Scientist: The target is a PHP-family histidinol phosphatase from Alphaproteobacteria: MNRTLNVVLHAHSLWSYDGHWTLAEIADFFGARGVDVVMMSEHDTGFEPASFDDYRAECASASTGKCTLVPGIEYSSPDNDIHILTWGLDHFLSEHQPVLETLQKVKSAGGVAIFAHPVRRQAYLKFEEAFVPYLDGIEVWNRKSDGVAPGKEAKSLIAKSGLSATVGVDFHHIRHYWPLTHRTNVSGDDLEQELVRAIRERRLQPMLMGRSILNAQDEISTPLSEVLEKLRRGLKRLRPGSGSKNNKKAGKR

The starting design is a 67-residue minibinder: LDLDEFFAALADPDNGLEKTVAFLDRNAGESPLTQLILFILFYLVFDLDDDDEADEDDKYFDERMGR

Predicted starting complex, target first:
């Protein structure tokens, strides 16, 4: 059966030390917004390897008729500058391993890997050509780290590497929500396997509000989002206490 | 869509964030343009830029690694 799906990438639940929502809450929230699948990506830091089967089972049990949760792990480099989103593994690797070793193990295990938020911590400066054969995409726009427009250095990295662009909410709290999705077609009922295949085959079309962020030349084009981000940052600089690290007023919930 | 309710939630000094989240949730079926406008106002009113908060991920990682 051929189905068109709306897919969110990059989200964290209570399985991550900085996630604030249960898997069930995440499935309900995104399902209410027309998202068919959330590709979860829990932090490797502090993740107990023996818990991976329980994590997979909880993703399955928290999935609804409207929204399927696919288990995944975001692995960190030893210095935390690079993060790699991974899906399609049946076990947890090791936390904080060198990037190339993680990428090689993911590919060897039949999984897929995406280079996360290249602008965060200037990770794009540590991108190596040796990574390219093991990557299935680059996250050109990460709502949490980039705000409401894609990062310039991430766009440059895609152009140099030839890898596909993805978008990520990097959801930890409601405040990270933005309507970034992917559109893809699947024909089978096993959505985990279908979406891992779609990522491997570069078949995820990145979308903002249901519209492609790629122009007719397959280039990233988000001019209104870039204006909005400049406005947002400009307004933030005008507020009393600009530069404060604490947003207790907004609440953590 | 009850815009009076929405703006009242945005302006609530005590429970504005919670009320606005609940409003956005109840109105998840609105058109894509409507949702975009509501979230733009949400982000402009609530100072939710994580750049200034310092990434909780970075802090936890550094403490675990002894940095």
């Amino acid at each position: 059966m051929n189905r068109t799906l709306n897919v969110v990438l990059h989200a964290h639940s209570l399985w991550s030390y900085d996630g604030h929502w249960t898997l069930a809450e995440i499935a309900d929230f995104f399902g209410a917004r027309g998202v068919d699948v959330v590709m979860m990506s829990e932090h490797d830091t502090g993740f107990e390897p023996a818990s991976f089967d329980d994590y997979r089972a909880e993703c399955a049990s928290a999935s609804t008729g409207k929204c399927t949760l696919v288990p995944g792990i975001e692995y960190s480099s030893p210095d935390n500058d690079i993060h790699i989103l991974t899906w399609g593994l049946d076990h947890f690797l090791s936390e904080h391993q060198p990037v190339l070793e993680t990428l090689q193990k993911v590919k060897s295990a039949g999984g897929v890997a995406i280079f996360a938020h290249p602008v965060r911590r200037q990770a794009y400066l540590k991108f190596e050509e040796a990574f390219v054969p093991y990557l299935d995409g680059i996250e050109v726009w990460n709502r949490k780290s980039d705000g409401v427009a894609p990062g310039k250095e991430a766009k440059s990295l895609i152009a140099k590497s030839g890898l596909s662009a993805t978008v990520g909410v990097d959801f930890h709290h409601i405040r990270h929500y933005w309507p970034l999705t992917h559109r893809t077609n699947v024909s089978g009922d096993d959505l985990e396997q279908e979406l891992v295949r779609a990522i491997r085959e570069r078949r995820l079309q990145p979308m903002l509000m249901g519209r492609s962020i790629l122009n007719a030349q397959d280039e990233i084009s988000t001019p209104l989002s870039e204006v909005l981000e400049k406005l947002r940052r400009g307004l933030k600089r005008l507020r009393p206490g600009s530069g404060s690290k604490n947003n207790k007023k907004a609440g953590k919930r | 869509l009850d815009l009076d309710e929405f703006f009242a939630a945005l302006a609530d000094p005590d429970n504005g964030l919670e009320k606005t989240v609940a409003f956005l949730d109840r109105n998840a079926g609105e058109s894509p343009l409507t949702q975009l406008i509501l979230f733009i106002l949400f982000y402009l009113v609530f100072d939710l830029d994580d750049d200034d908060e310092a990434d909780e991920d970075d802090k936890y990682f550094d403490e675990r690694m002894g940095r």

How does it sit?

Colleague: Every structure and outcome here is predicted, and none has been tested experimentally. The binder's third helix lays L36, F39 and I40 against target W178, while its second reaches target I174 and R33. An acidic loop pairs with target R175, R232 and K236. The fourth helix rests on target Y17, T45 and H96 and forms salt bridges with R120 and R121.

Scientist: Binder loop residue D52 has no stable contact with the target. Is D52N predicted to help or harm binding?

Colleague: Neither, really, so the start remains the working design. The asparagine finds no lasting partner either, which may be why losing the charge matters little.

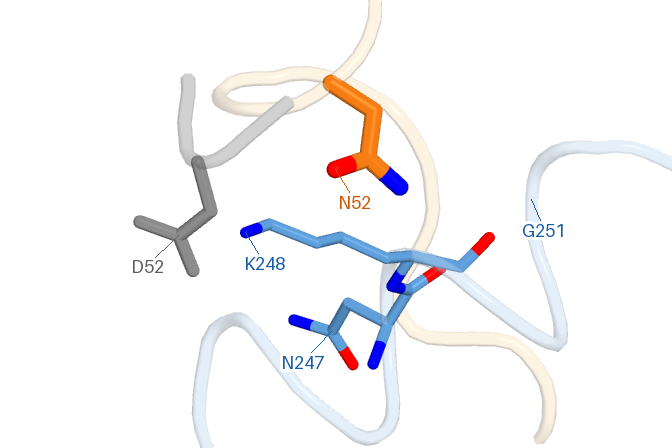
D52N near target N247, K248 and G251, with the old binder overlaid on the new pose, the old side chain gray, the new orange and target residues blue. Throughout, dashed lines are the polar contacts of just the one model drawn; the description keeps to bonds found in a majority of the models.

Scientist: D55, in the same loop, also lacks a steady partner. True or false: D55Q changes predicted binding very little.

Colleague: True, and we keep aspartate. Glutamine stays free too, and a few added contacts along helix 3 bring no clear benefit.

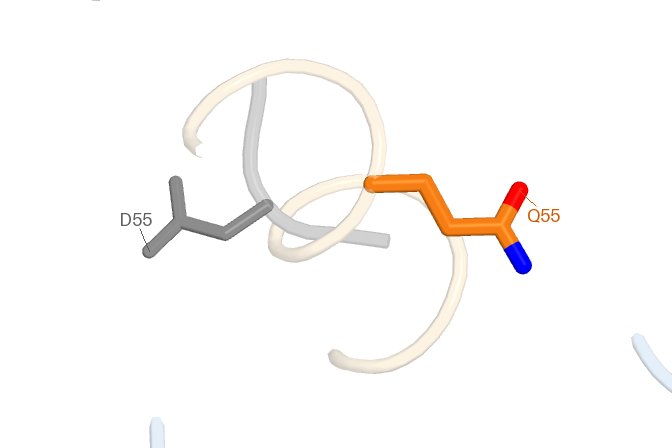
D55Q in overlay, with no target residue close enough to draw.

Scientist: In helix 4, D57 hydrogen-bonds to target Y17 and pairs with R120, close to D18. Is D57H a predicted gain in affinity?

Colleague: Yes, modelled affinity improves, and this mutant becomes the working design. Histidine lies against target H43 and hydrogen-bonds to N80. Removing a negative charge beside target D18 probably helps offset the lost salt bridge.

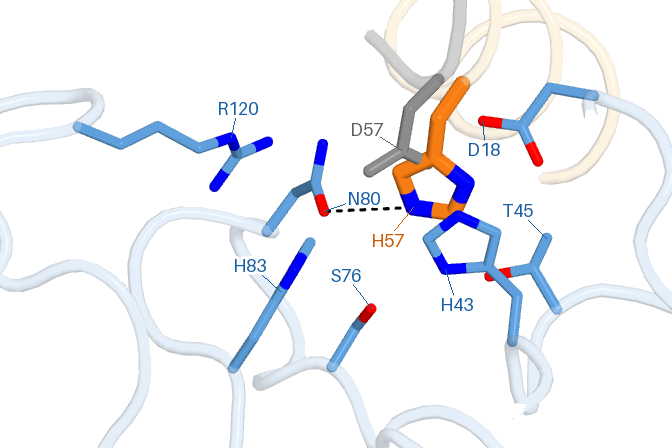
D57H among target D18, H43, N80 and R120.

Scientist: The binder's loop residue L48 leans on target R175. Should we expect L48Y to help or harm?

Colleague: Neither, so leucine stays. Tyrosine still meets R175 and also reaches target G243 and N247, but touching more residues does not necessarily improve a design.

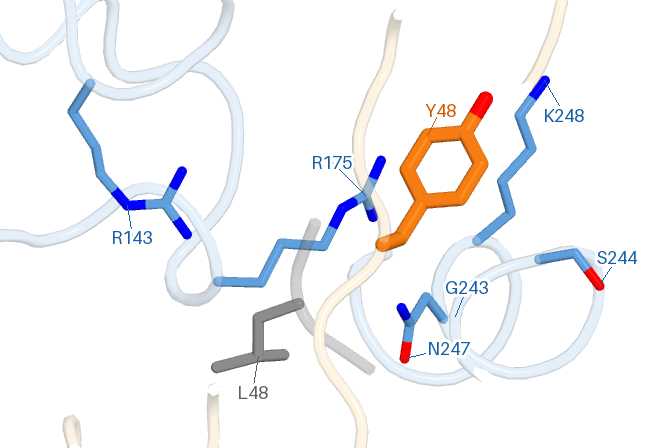
L48Y beside target R175, G243 and N247.

Scientist: Y60 in helix 4 rests on target Y17 and T45. True or false: Y60T hardly alters computed binding.

Colleague: False; predicted binding deteriorates, and we keep tyrosine. Threonine holds no steady contact, and binder E56, F61 and R64 lose some packing. It is probably too short to replace the ring.

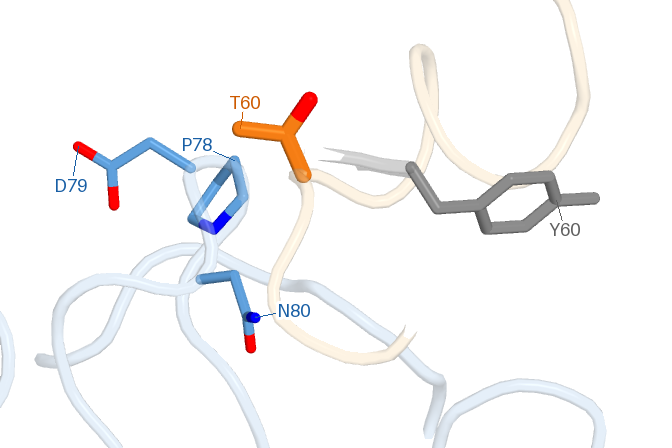
Y60T in overlay, with target P78, D79 and N80.

Scientist: I40 in helix 3 touches target W178. Does I40T raise predicted affinity?

Colleague: Yes, and it joins the working design. Threonine meets target V148, while helix 2 gains packing against target F29, R33 and R175, although binder L36 leaves target W178. The smaller side chain may let the helices settle differently.

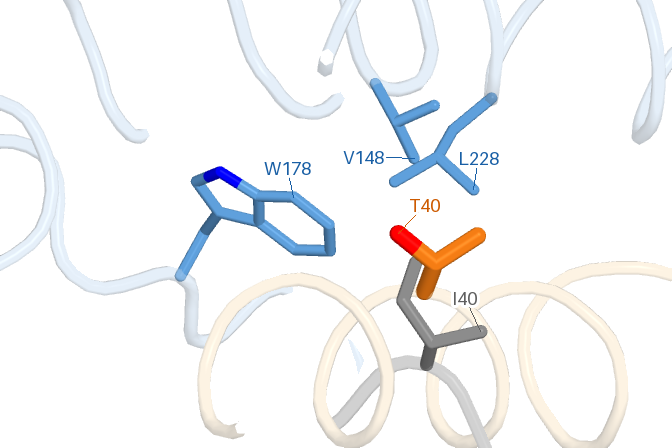
I40T with target V148, W178 and L228.

Scientist: P32, in that helix, now sits against target R211. Tell me plainly whether P32F helps or harms predicted binding.

Colleague: It helps, and we carry it forward. Phenylalanine spreads across target L208, M209, R211 and L224, probably covering this largely nonpolar patch better than proline can.

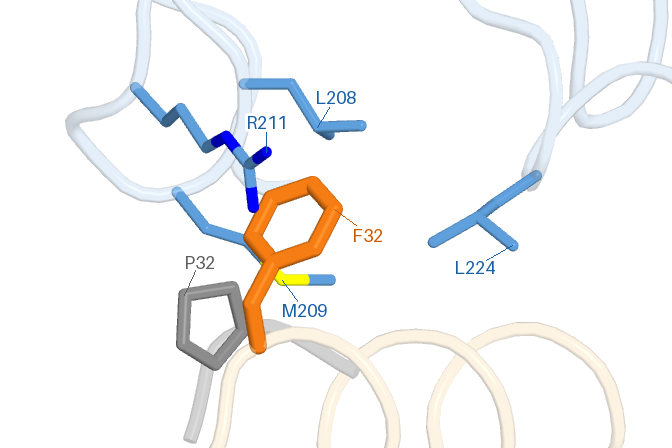
P32F with target L208, M209, R211 and L224.

Scientist: Binder loop residue D47 only grazes target R239. True or false: D47N leaves modelled binding much the same.

Colleague: False; predicted binding improves, making this mutant the working design. Asparagine hydrogen-bonds to target R175 through both that residue's backbone and side chain. The backbones of binder F46 and L48 also bond to target R175 and R232, respectively. Unlike aspartate, the amide can donate a hydrogen bond, which may help seat the loop.

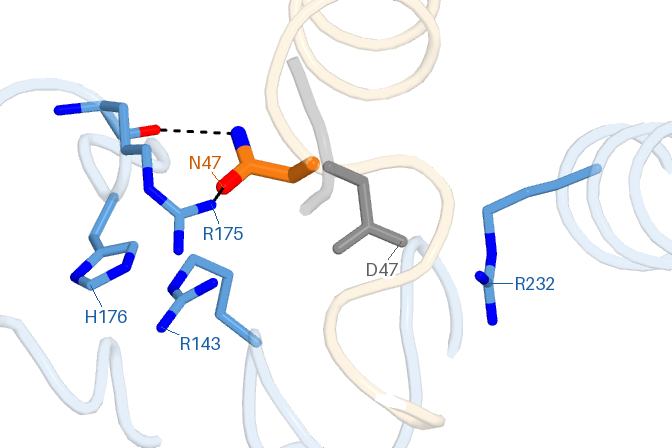
D47N near target R143, R175, H176 and R232.

Scientist: Q35 in helix 3 lies against target M209. Is Q35F expected to increase affinity?

Colleague: No, predicted affinity falls sharply, so glutamine stays. The mutant cannot be placed reliably on the target, leaving no contacts to explain the loss.

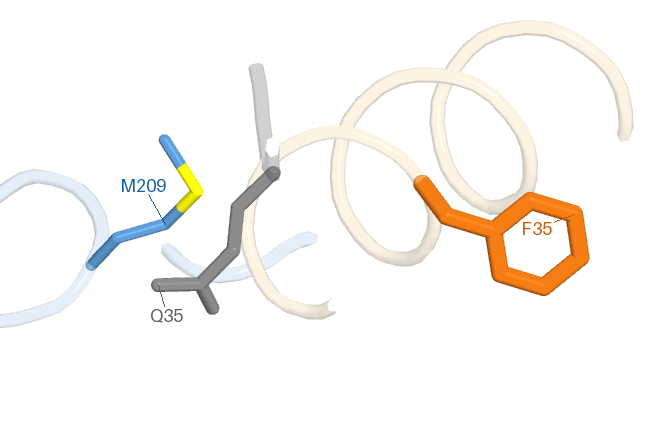
Q35F laid onto the earlier design's pose, beside target M209.

Scientist: D58 in helix 4 pairs with target R120 and R121 and hydrogen-bonds to N80. Does D58P help or harm in the predictions?

Colleague: It harms, and we keep aspartate. Proline has no stable partner, the pose shifts, and binder L48 leaves target R232 and K236. Both the lost charge and proline's tendency to disrupt helices could contribute.

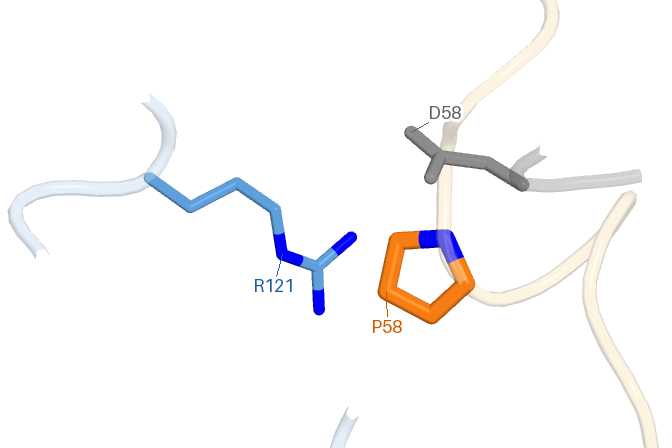
D58P in overlay, near target R121.

Scientist: The binder's loop residue E53 forms a salt bridge with target R175. True or false: E53D has little effect on predicted binding.

Colleague: True, so the working design stands. The shorter aspartate loses the bridge and finds no replacement, suggesting that this pairing contributes little.

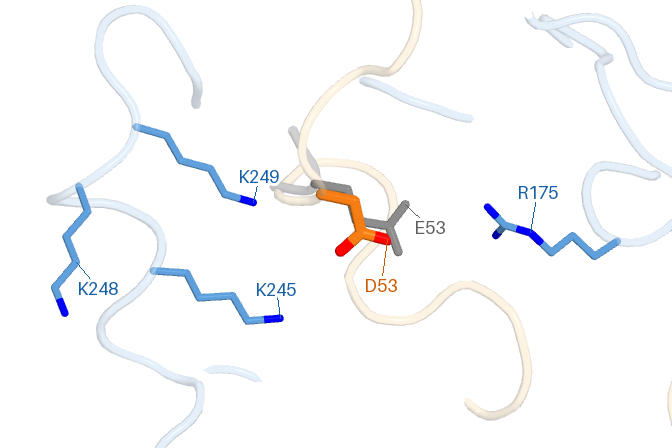
E53D with target R175, K245, K248 and K249.

Scientist: Back at binder Q35, against target M209, does Q35W improve computed affinity?

Colleague: No, it is predicted to bind far worse, and glutamine stays. Again there is no trustworthy pose to interpret. With both aromatics faring badly, the position may not tolerate bulky rings.

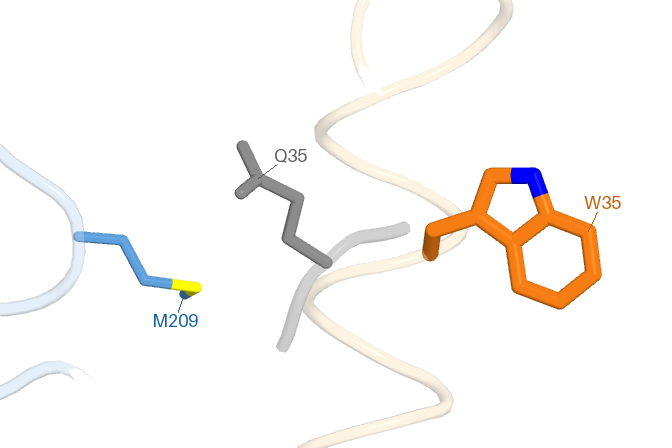
Q35W laid onto the earlier design's pose, beside target M209.

Scientist: F61 in helix 4 nestles among target S76, D79, N80 and H96. Is F61R predicted to help or harm?

Colleague: To harm, so we keep phenylalanine. Arginine touches target T45 and H96 but forms no salt bridge with D79, and binder D50 loses its bonds to target K144. A flat ring seems to fit here better than a flexible, charged chain.

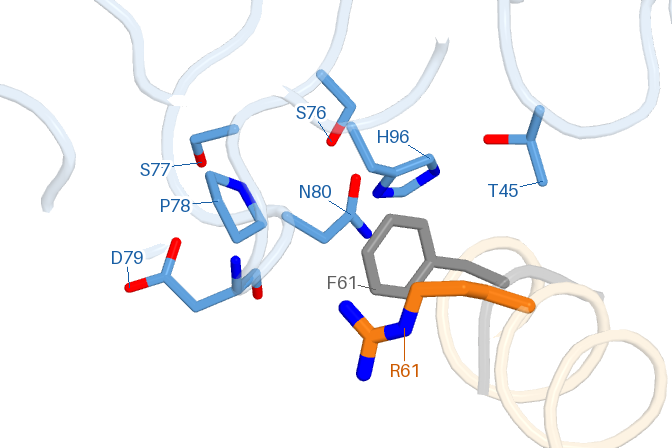
F61R among target T45, S76, D79, N80 and H96.

Scientist: V21 in helix 2 contacts target F29 and I174. True or false: V21K scarcely affects modelled binding.

Colleague: False; predicted binding weakens, and valine stays. Lysine keeps target I174 and reaches Y177 but loses F29. Its charge probably sits poorly on this hydrophobic surface.

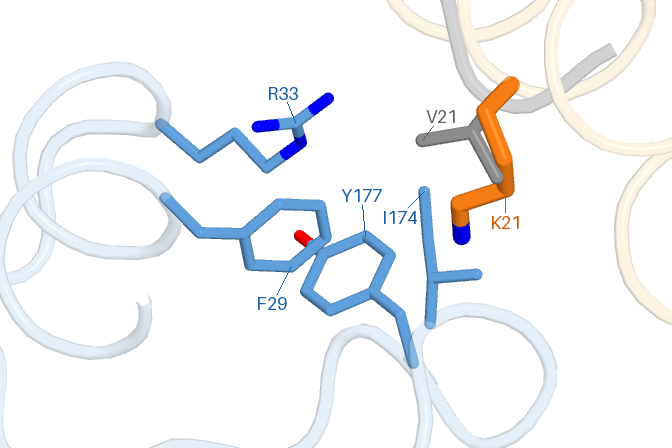
V21K with target F29, R33, I174 and Y177.

Scientist: R64 in helix 4 touches target G46 and forms a salt bridge with E95. Is R64Y a predicted gain in affinity?

Colleague: No, expected affinity is about the same, so arginine stays. Tyrosine hydrogen-bonds to target E95 and also lies against T45, G46 and H96, perhaps compensating for the lost bridge.

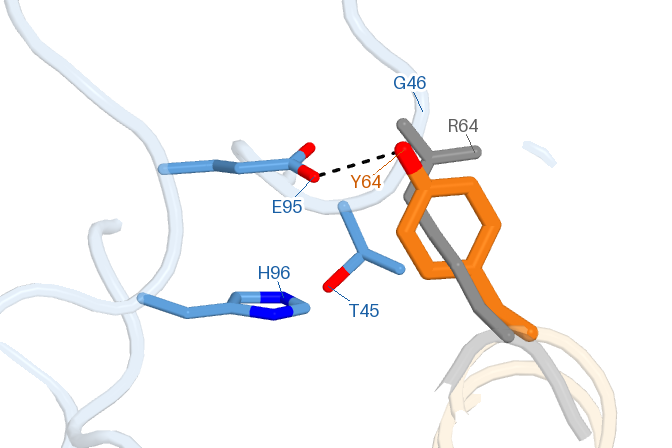
R64Y with target T45, G46, E95 and H96.

Scientist: Which design comes out best overall?

Colleague: The one carrying P32F, I40T, D47N and D57H. It has a confidently modelled interface and is predicted to bind far better than the start: LDLDEFFAALADPDNGLEKTVAFLDRNAGESFLTQLILFTLFYLVFNLDDDDEADEHDKYFDERMGR

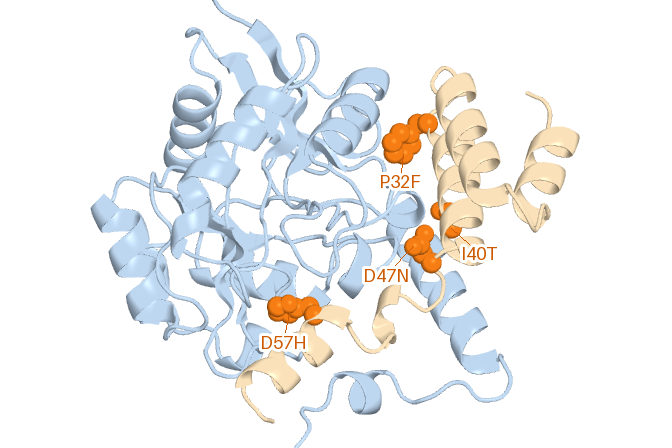
The whole final complex, with the target pale blue, the binder pale orange and side chains that differ from the start as orange spheres.

Scientist: What does this target want from a binder?

Colleague: Along helices 2 and 3, the predictions favor a nonpolar valine at 21 against target F29 and I174, an aromatic ring at 32 over target L208 and M209, glutamine at 35, and threonine over isoleucine at 40. Binder L36, F39 and Y43 also pack broadly, though they were not varied.

In the loop, they favor an amide at 47 that bonds to target R175. The binder's acidic stretch faces basic target residues, but single changes at 52, 53 and 55 matter little. In helix 4, they favor histidine at 57 near target D18 and H43, an acid at 58 for target R120 and R121, and aromatic rings at 60 and 61, while 64 accepts arginine or tyrosine.

They argue against lysine at binder position 21, bulky aromatics at 35, proline at 58, and trading the rings at 60 and 61 for a short or a charged side chain, respectively.